The target is a DUF6958 family protein from Fodinicola, possibly a single domain of it.

Target sequence: MRHPAEPEDLDGAVQCLHPDPAKSAPMLDRRLYDLTRAAILDAVPTNGSGLLTASLRTEVARRVPAQAYATVSVGWCTTLVRLDLQARGLLLRVPTEGMPRLLRRPRPRR

Starting nanobody, numbered sequentially along the chain: QVQLQESGGGLVQAGGSLRLSCAASGSIFIIDSMGWYRQAPGKQREFVAISGIRKPNYAGSVKGRFTISRDNAKNTVYLQMNSLEPEDTAVYYCNVADDDDLYWGQGTQVTVSA

Every structure and binding outcome here is a computed prediction rather than a measurement.

The first mutant is A97Y/D100Y/L102N, all in the binder's CDR3. A97 rests on target W76, D100 forms a salt bridge with target R93, and L102 lies against target W76, T79, L80 and L83. With these changes engineered in, the target is predicted to find the binder a far looser partner. Y97 reaches more of the target and N102 makes new hydrogen bonds, but the R93 salt bridge becomes a hydrogen bond and the leucine's packing disappears. Those losses may outweigh the gains, though no single change can be blamed. The starting design remains the parent sequence.

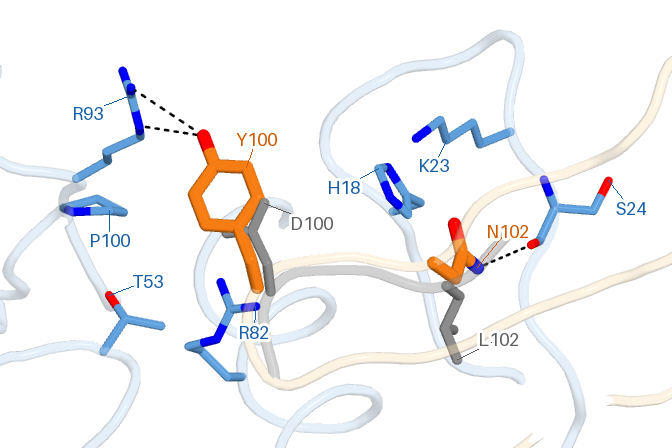
D100Y and L102N near target H18, K23, R82 and R93, with old side chains gray, new ones orange and target residues blue. These views use one predicted model apiece and draw its polar contacts as dashes; a bond that most other predictions lack is treated as absent in the text.

F29L replaces a CDR1 ring that leans on target M99. With it in place, the binder is expected to bind about as well as the parent sequence. L29 finds no lasting contact, which suggests that the M99 contact is worth little. The change is not kept.

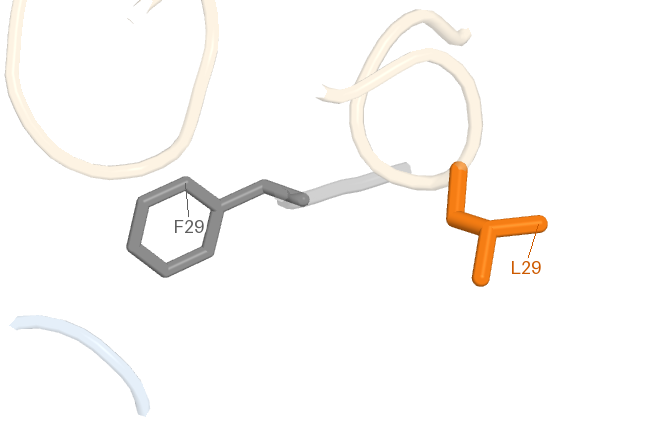
F29L, with the old binder superposed on the new pose and no target residue near enough to draw.

D101T changes a CDR3 aspartate that hydrogen-bonds to target H18 and pairs with target K23. As a result, predicted affinity falls sharply, and the change is dropped. The mutant has no reliable docked position. Threonine is neutral and cannot form the salt bridge, so this polar anchor probably matters.

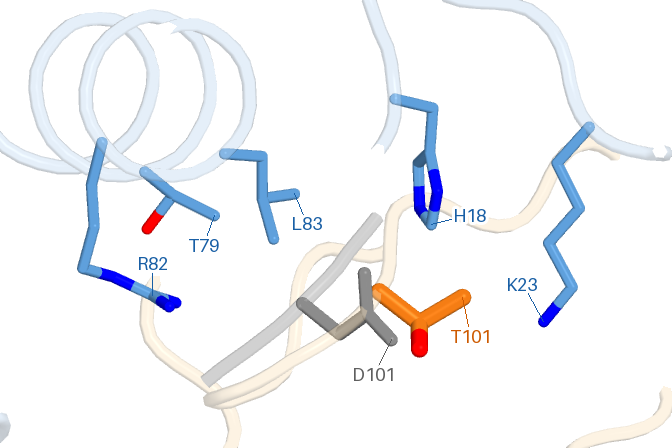
D101T with target H18, K23, T79, R82 and L83.

A97P alters the alanine resting on target W76. In its presence, modelled binding is greatly diminished, so alanine stays. P97 touches both W76 and T79, so lost packing at this position is not the explanation. Proline lacks a backbone NH and restricts the chain, which may distort the base of CDR3.

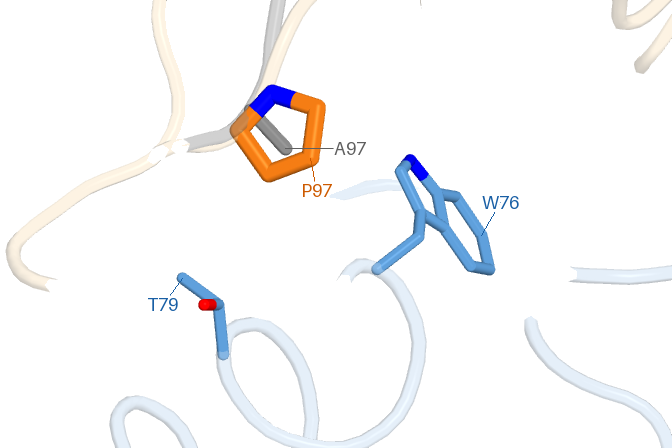
A97P beside target W76 and T79.

F29H returns to the ring against target M99. The predicted fit is about equal to that of the parent sequence, which is retained. Like leucine, histidine makes no persistent contact, reinforcing the inference that position 29 contributes little.

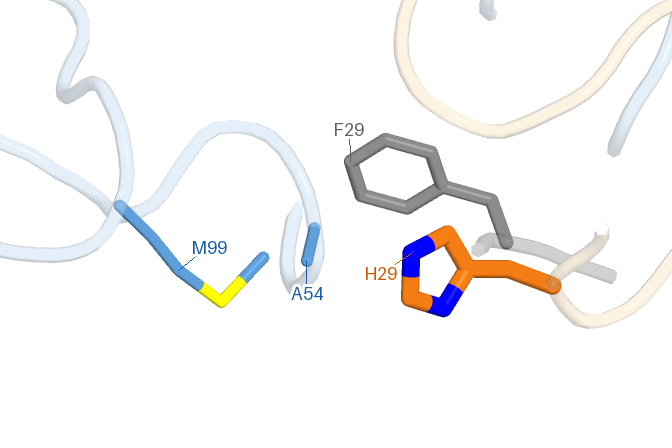
F29H with target A54 and M99.

I53G removes a CDR2 side chain that has no consistent contact with the target. The target is predicted to find this mutant a tighter partner. G53 skims the target loop from Y69 to S73, and binder R54 gains a backbone hydrogen bond with target A70. Binder D32 also pairs with target R57, and binder S33 bonds to target S73. Less bulk or more flexibility probably lets CDR2 settle against the target. This mutant becomes the parent sequence.

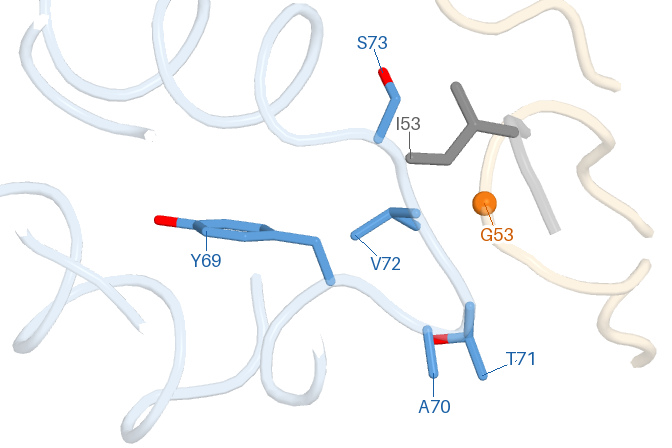
I53G beside target Y69 to S73, with the old binder superposed on the new pose.

G52Q/R54F/K55Y rewrites more of CDR2. G52 grazes target S73, R54 bonds through its backbone to target A70, and K55 brushes A70 and T71. With these changes, the binder is expected to bind much more weakly, and they are discarded. Q52 adds hydrogen bonds to S73, but F54 loses A70, and the binder's D32 salt bridge and S33 hydrogen bond vanish. The added bulk may unseat the loop, although the individual effects cannot be separated.

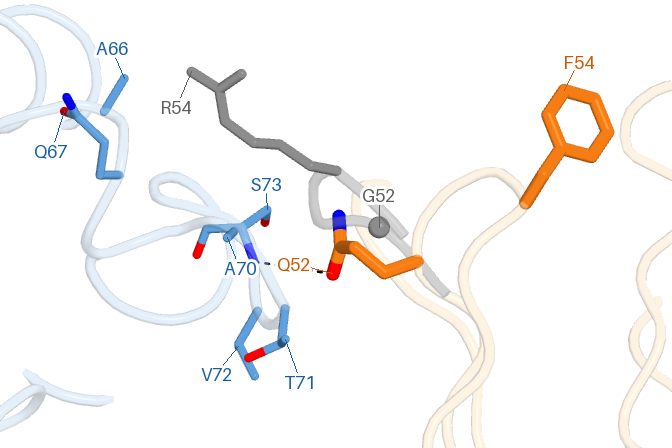
G52Q and R54F near target A70, T71, V72 and S73.

D32S/R54I/L102N touches all three CDRs. In the parent sequence, D32 pairs with target R57, R54 bonds to target A70, and L102 nestles against target A25, L80 and L83. Predicted affinity decreases steeply, and the changes are set aside. No dependable complex emerges. Both mutants carrying N102 fare badly, hinting that a polar residue suits this patch poorly, but neither isolates it.

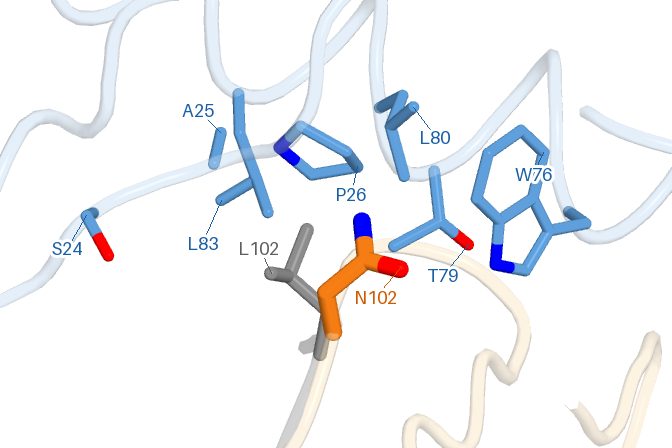
L102N near target A25, L80 and L83, with the mutant superposed on the parent's pose.

D98E lengthens a CDR3 residue whose backbone hydrogen-bonds to target T79. In its presence, computed binding is much diminished, so aspartate stays. The T79 bond survives, and only binder L102's contact with target A25 is lost. The contacts do not account for so large a drop.

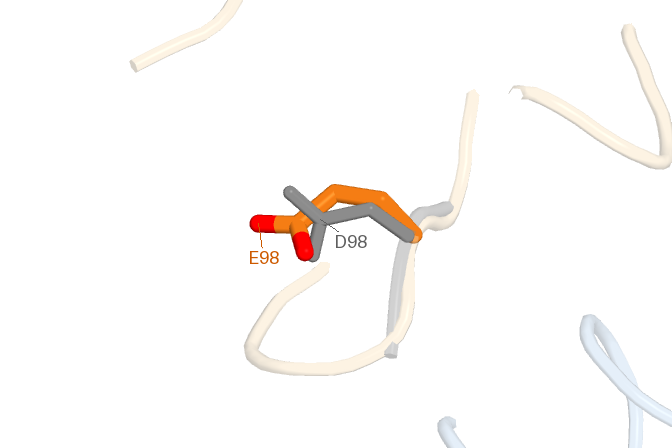
D98E, with no target residue near enough to draw.

L102K puts a charge where the binder's leucine meets target A25, L80 and L83. The predicted fit is far poorer than that of the parent sequence, and the change is rejected. The mutant cannot be placed on the target with confidence. Burying a charge among nonpolar side chains is costly, and this single change supports a hydrophobic requirement at 102.

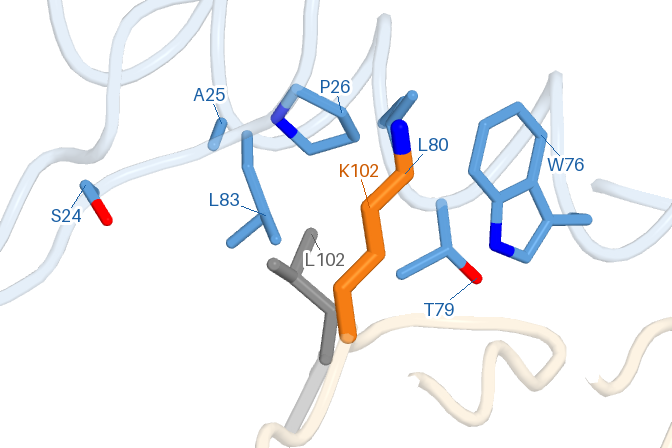
L102K near target A25, L80 and L83, with the mutant superposed on the parent's pose.

A97V enlarges the alanine against target W76. The target is predicted to find this binder a tighter partner. V97 covers W76 and T79, while binder L102 gains packing with target H18 and a backbone hydrogen bond to target K23. Proline reaches the same two residues, so valine's advantage is probably that it fills the space while preserving a normal backbone. A97V joins I53G in the parent sequence.

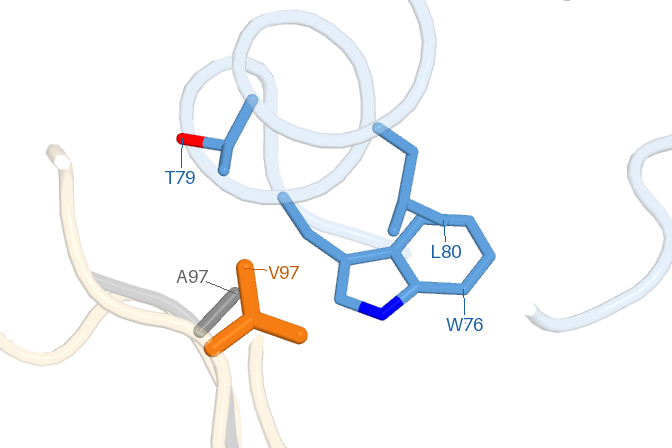
A97V with target W76, T79 and L80.

D98F places a ring on the residue whose backbone bonds to target T79. With it, the binder is expected to bind far less well, and it is not adopted. The T79 bond again survives, but neighboring D99 loses its links to target R57 and R82. Since glutamate also does badly, the short aspartate may help shape CDR3.

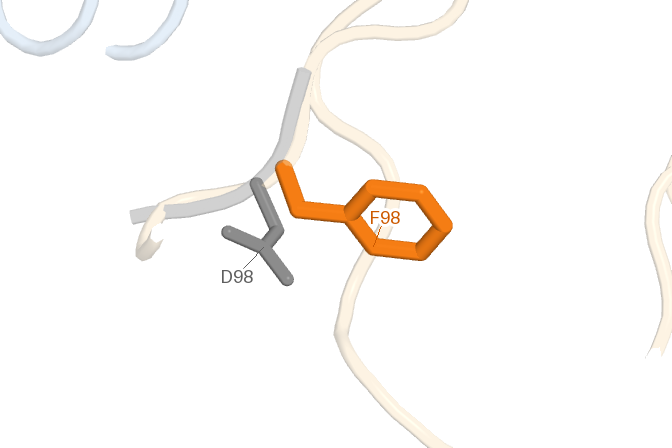
D98F, with no target residue within drawing distance.

I30M changes a CDR1 residue that only grazes target R57. Predicted affinity holds. M30 makes the same glancing contact, suggesting a peripheral position, and the parent sequence keeps isoleucine.

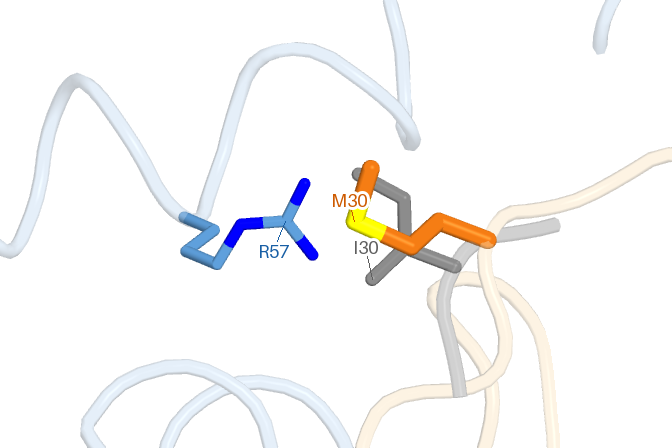
I30M beside target R57.

R54L/D99E/D100H alters the binder's backbone partner for target A70 and the two aspartates that pair with target R57 and R93. Modelled binding is diminished, and the changes are left behind. L54 keeps its hydrogen bond and adds packing on A70, while E99 and H100 keep their backbone bonds to target R82. Both salt bridges disappear, however, which plausibly explains the decline without showing which change matters most.

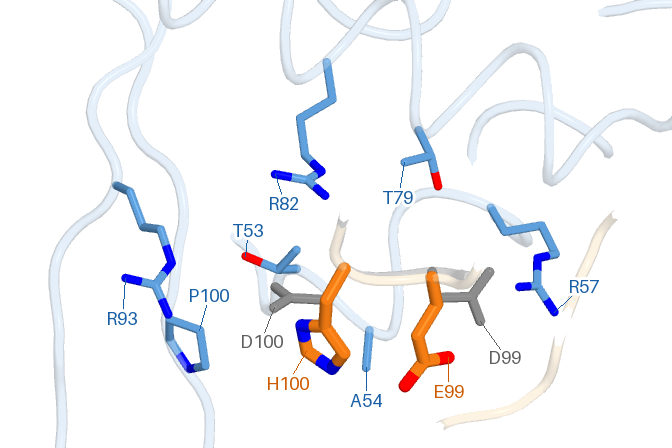
D99E and D100H near target R57, R82 and R93.

G52H adds a ring to the CDR2 glycine that brushes target S73. The predicted fit roughly matches that of the parent sequence, which stands. H52 lies against target V72, S73 and W76 and hydrogen-bonds to the S73 backbone. There is evidently room here, but the new contacts may only offset the cost of burying a polar ring or losing flexibility.

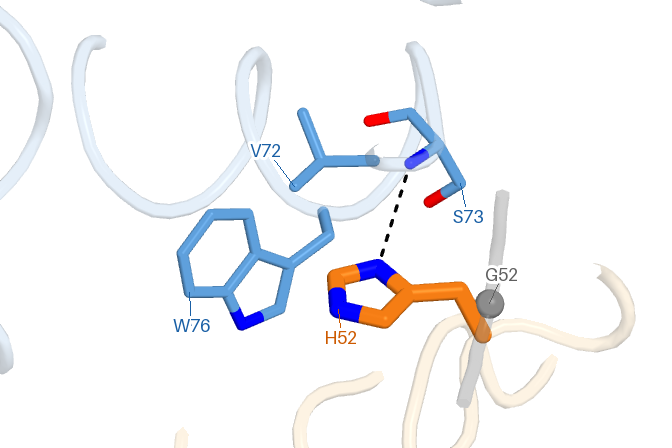
G52H with target V72, S73 and W76.

D32S, now alone, changes the CDR1 aspartate that pairs with target R57, bonds through its backbone to S73, and touches G75 and W76. The target is predicted to find it an essentially unchanged partner, and it is not carried forward. S32 retains only the G75 contact, so this salt bridge seems dispensable. The earlier decline with D32S/R54I/L102N therefore probably owes more to the other two changes.

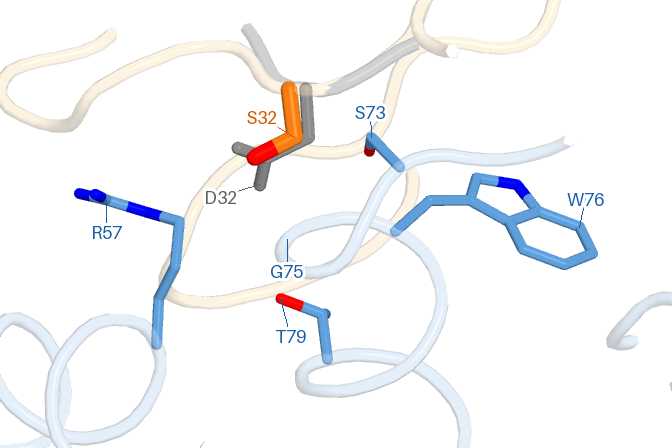
D32S near target R57, S73, G75 and W76.

D32N/G53A/L102F changes that same aspartate, the glycine skimming target Y69 to S73, and the leucine against target H18, A25 and L83. With these in place, the binder is expected to bind better. N32 hydrogen-bonds to target R57, A53 rests on target V72, and F102 spreads across target H18, K23, S24, A25, L80 and L83. Fuller hydrophobic packing is an attractive explanation, but none of the three is tested alone. All are kept.

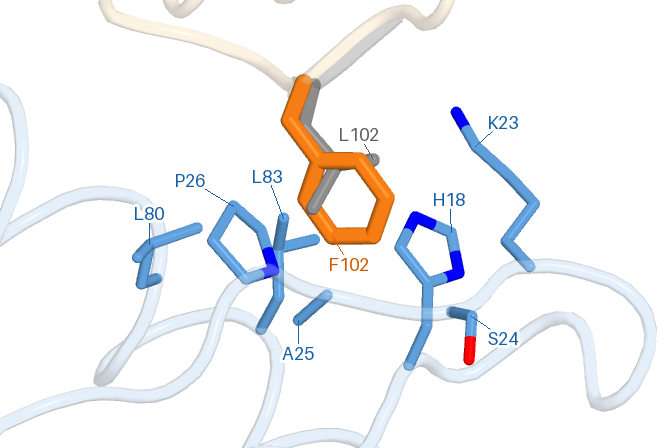
L102F among target H18, K23, S24, A25, P26, L80 and L83.

The best design overall carries D32N/I53A/A97V/L102F relative to the start. It has a confidently modelled interface and is predicted to bind far better than the starting nanobody.

Final sequence: QVQLQESGGGLVQAGGSLRLSCAASGSIFIINSMGWYRQAPGKQREFVAISGARKPNYAGSVKGRFTISRDNAKNTVYLQMNSLEPEDTAVYYCNVVDDDDFYWGQGTQVTVSA

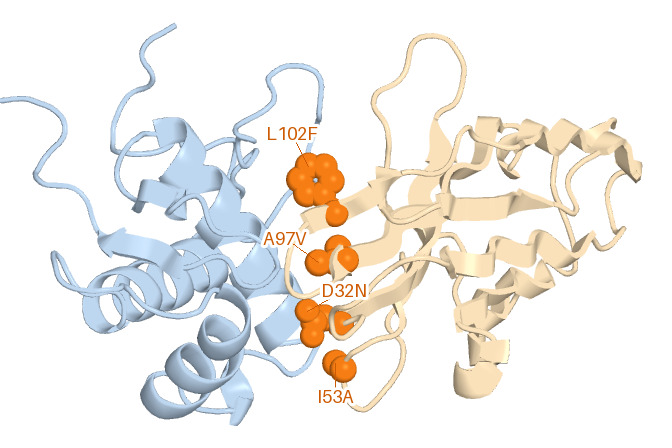
The final complex, with the target pale blue, the binder pale orange and side chains that differ from the start as orange spheres.

Against this target, the predictions favor a CDR3 that combines hydrophobic packing with precisely placed acids. Binder position 97 suits a compact valine against the helix bearing target W76 and T79. Position 102 suits leucine or phenylalanine between target L80, L83 and the loop around A25. Aspartates are favored from 98 to 101. D98 may shape the loop, while D99, D100 and D101 pair with target R57, R93 and K23, although only 98 and 101 are tested individually.

In CDR2, the predictions favor a small residue at 53, letting the loop approach target A70 to S73. Binder positions 29, 30, 32 and 52 tolerate the single changes tried but gain nothing from them. The changes to avoid are proline at 97, lysine and probably asparagine at 102, larger residues at 98, and replacements that break the CDR3 salt bridges.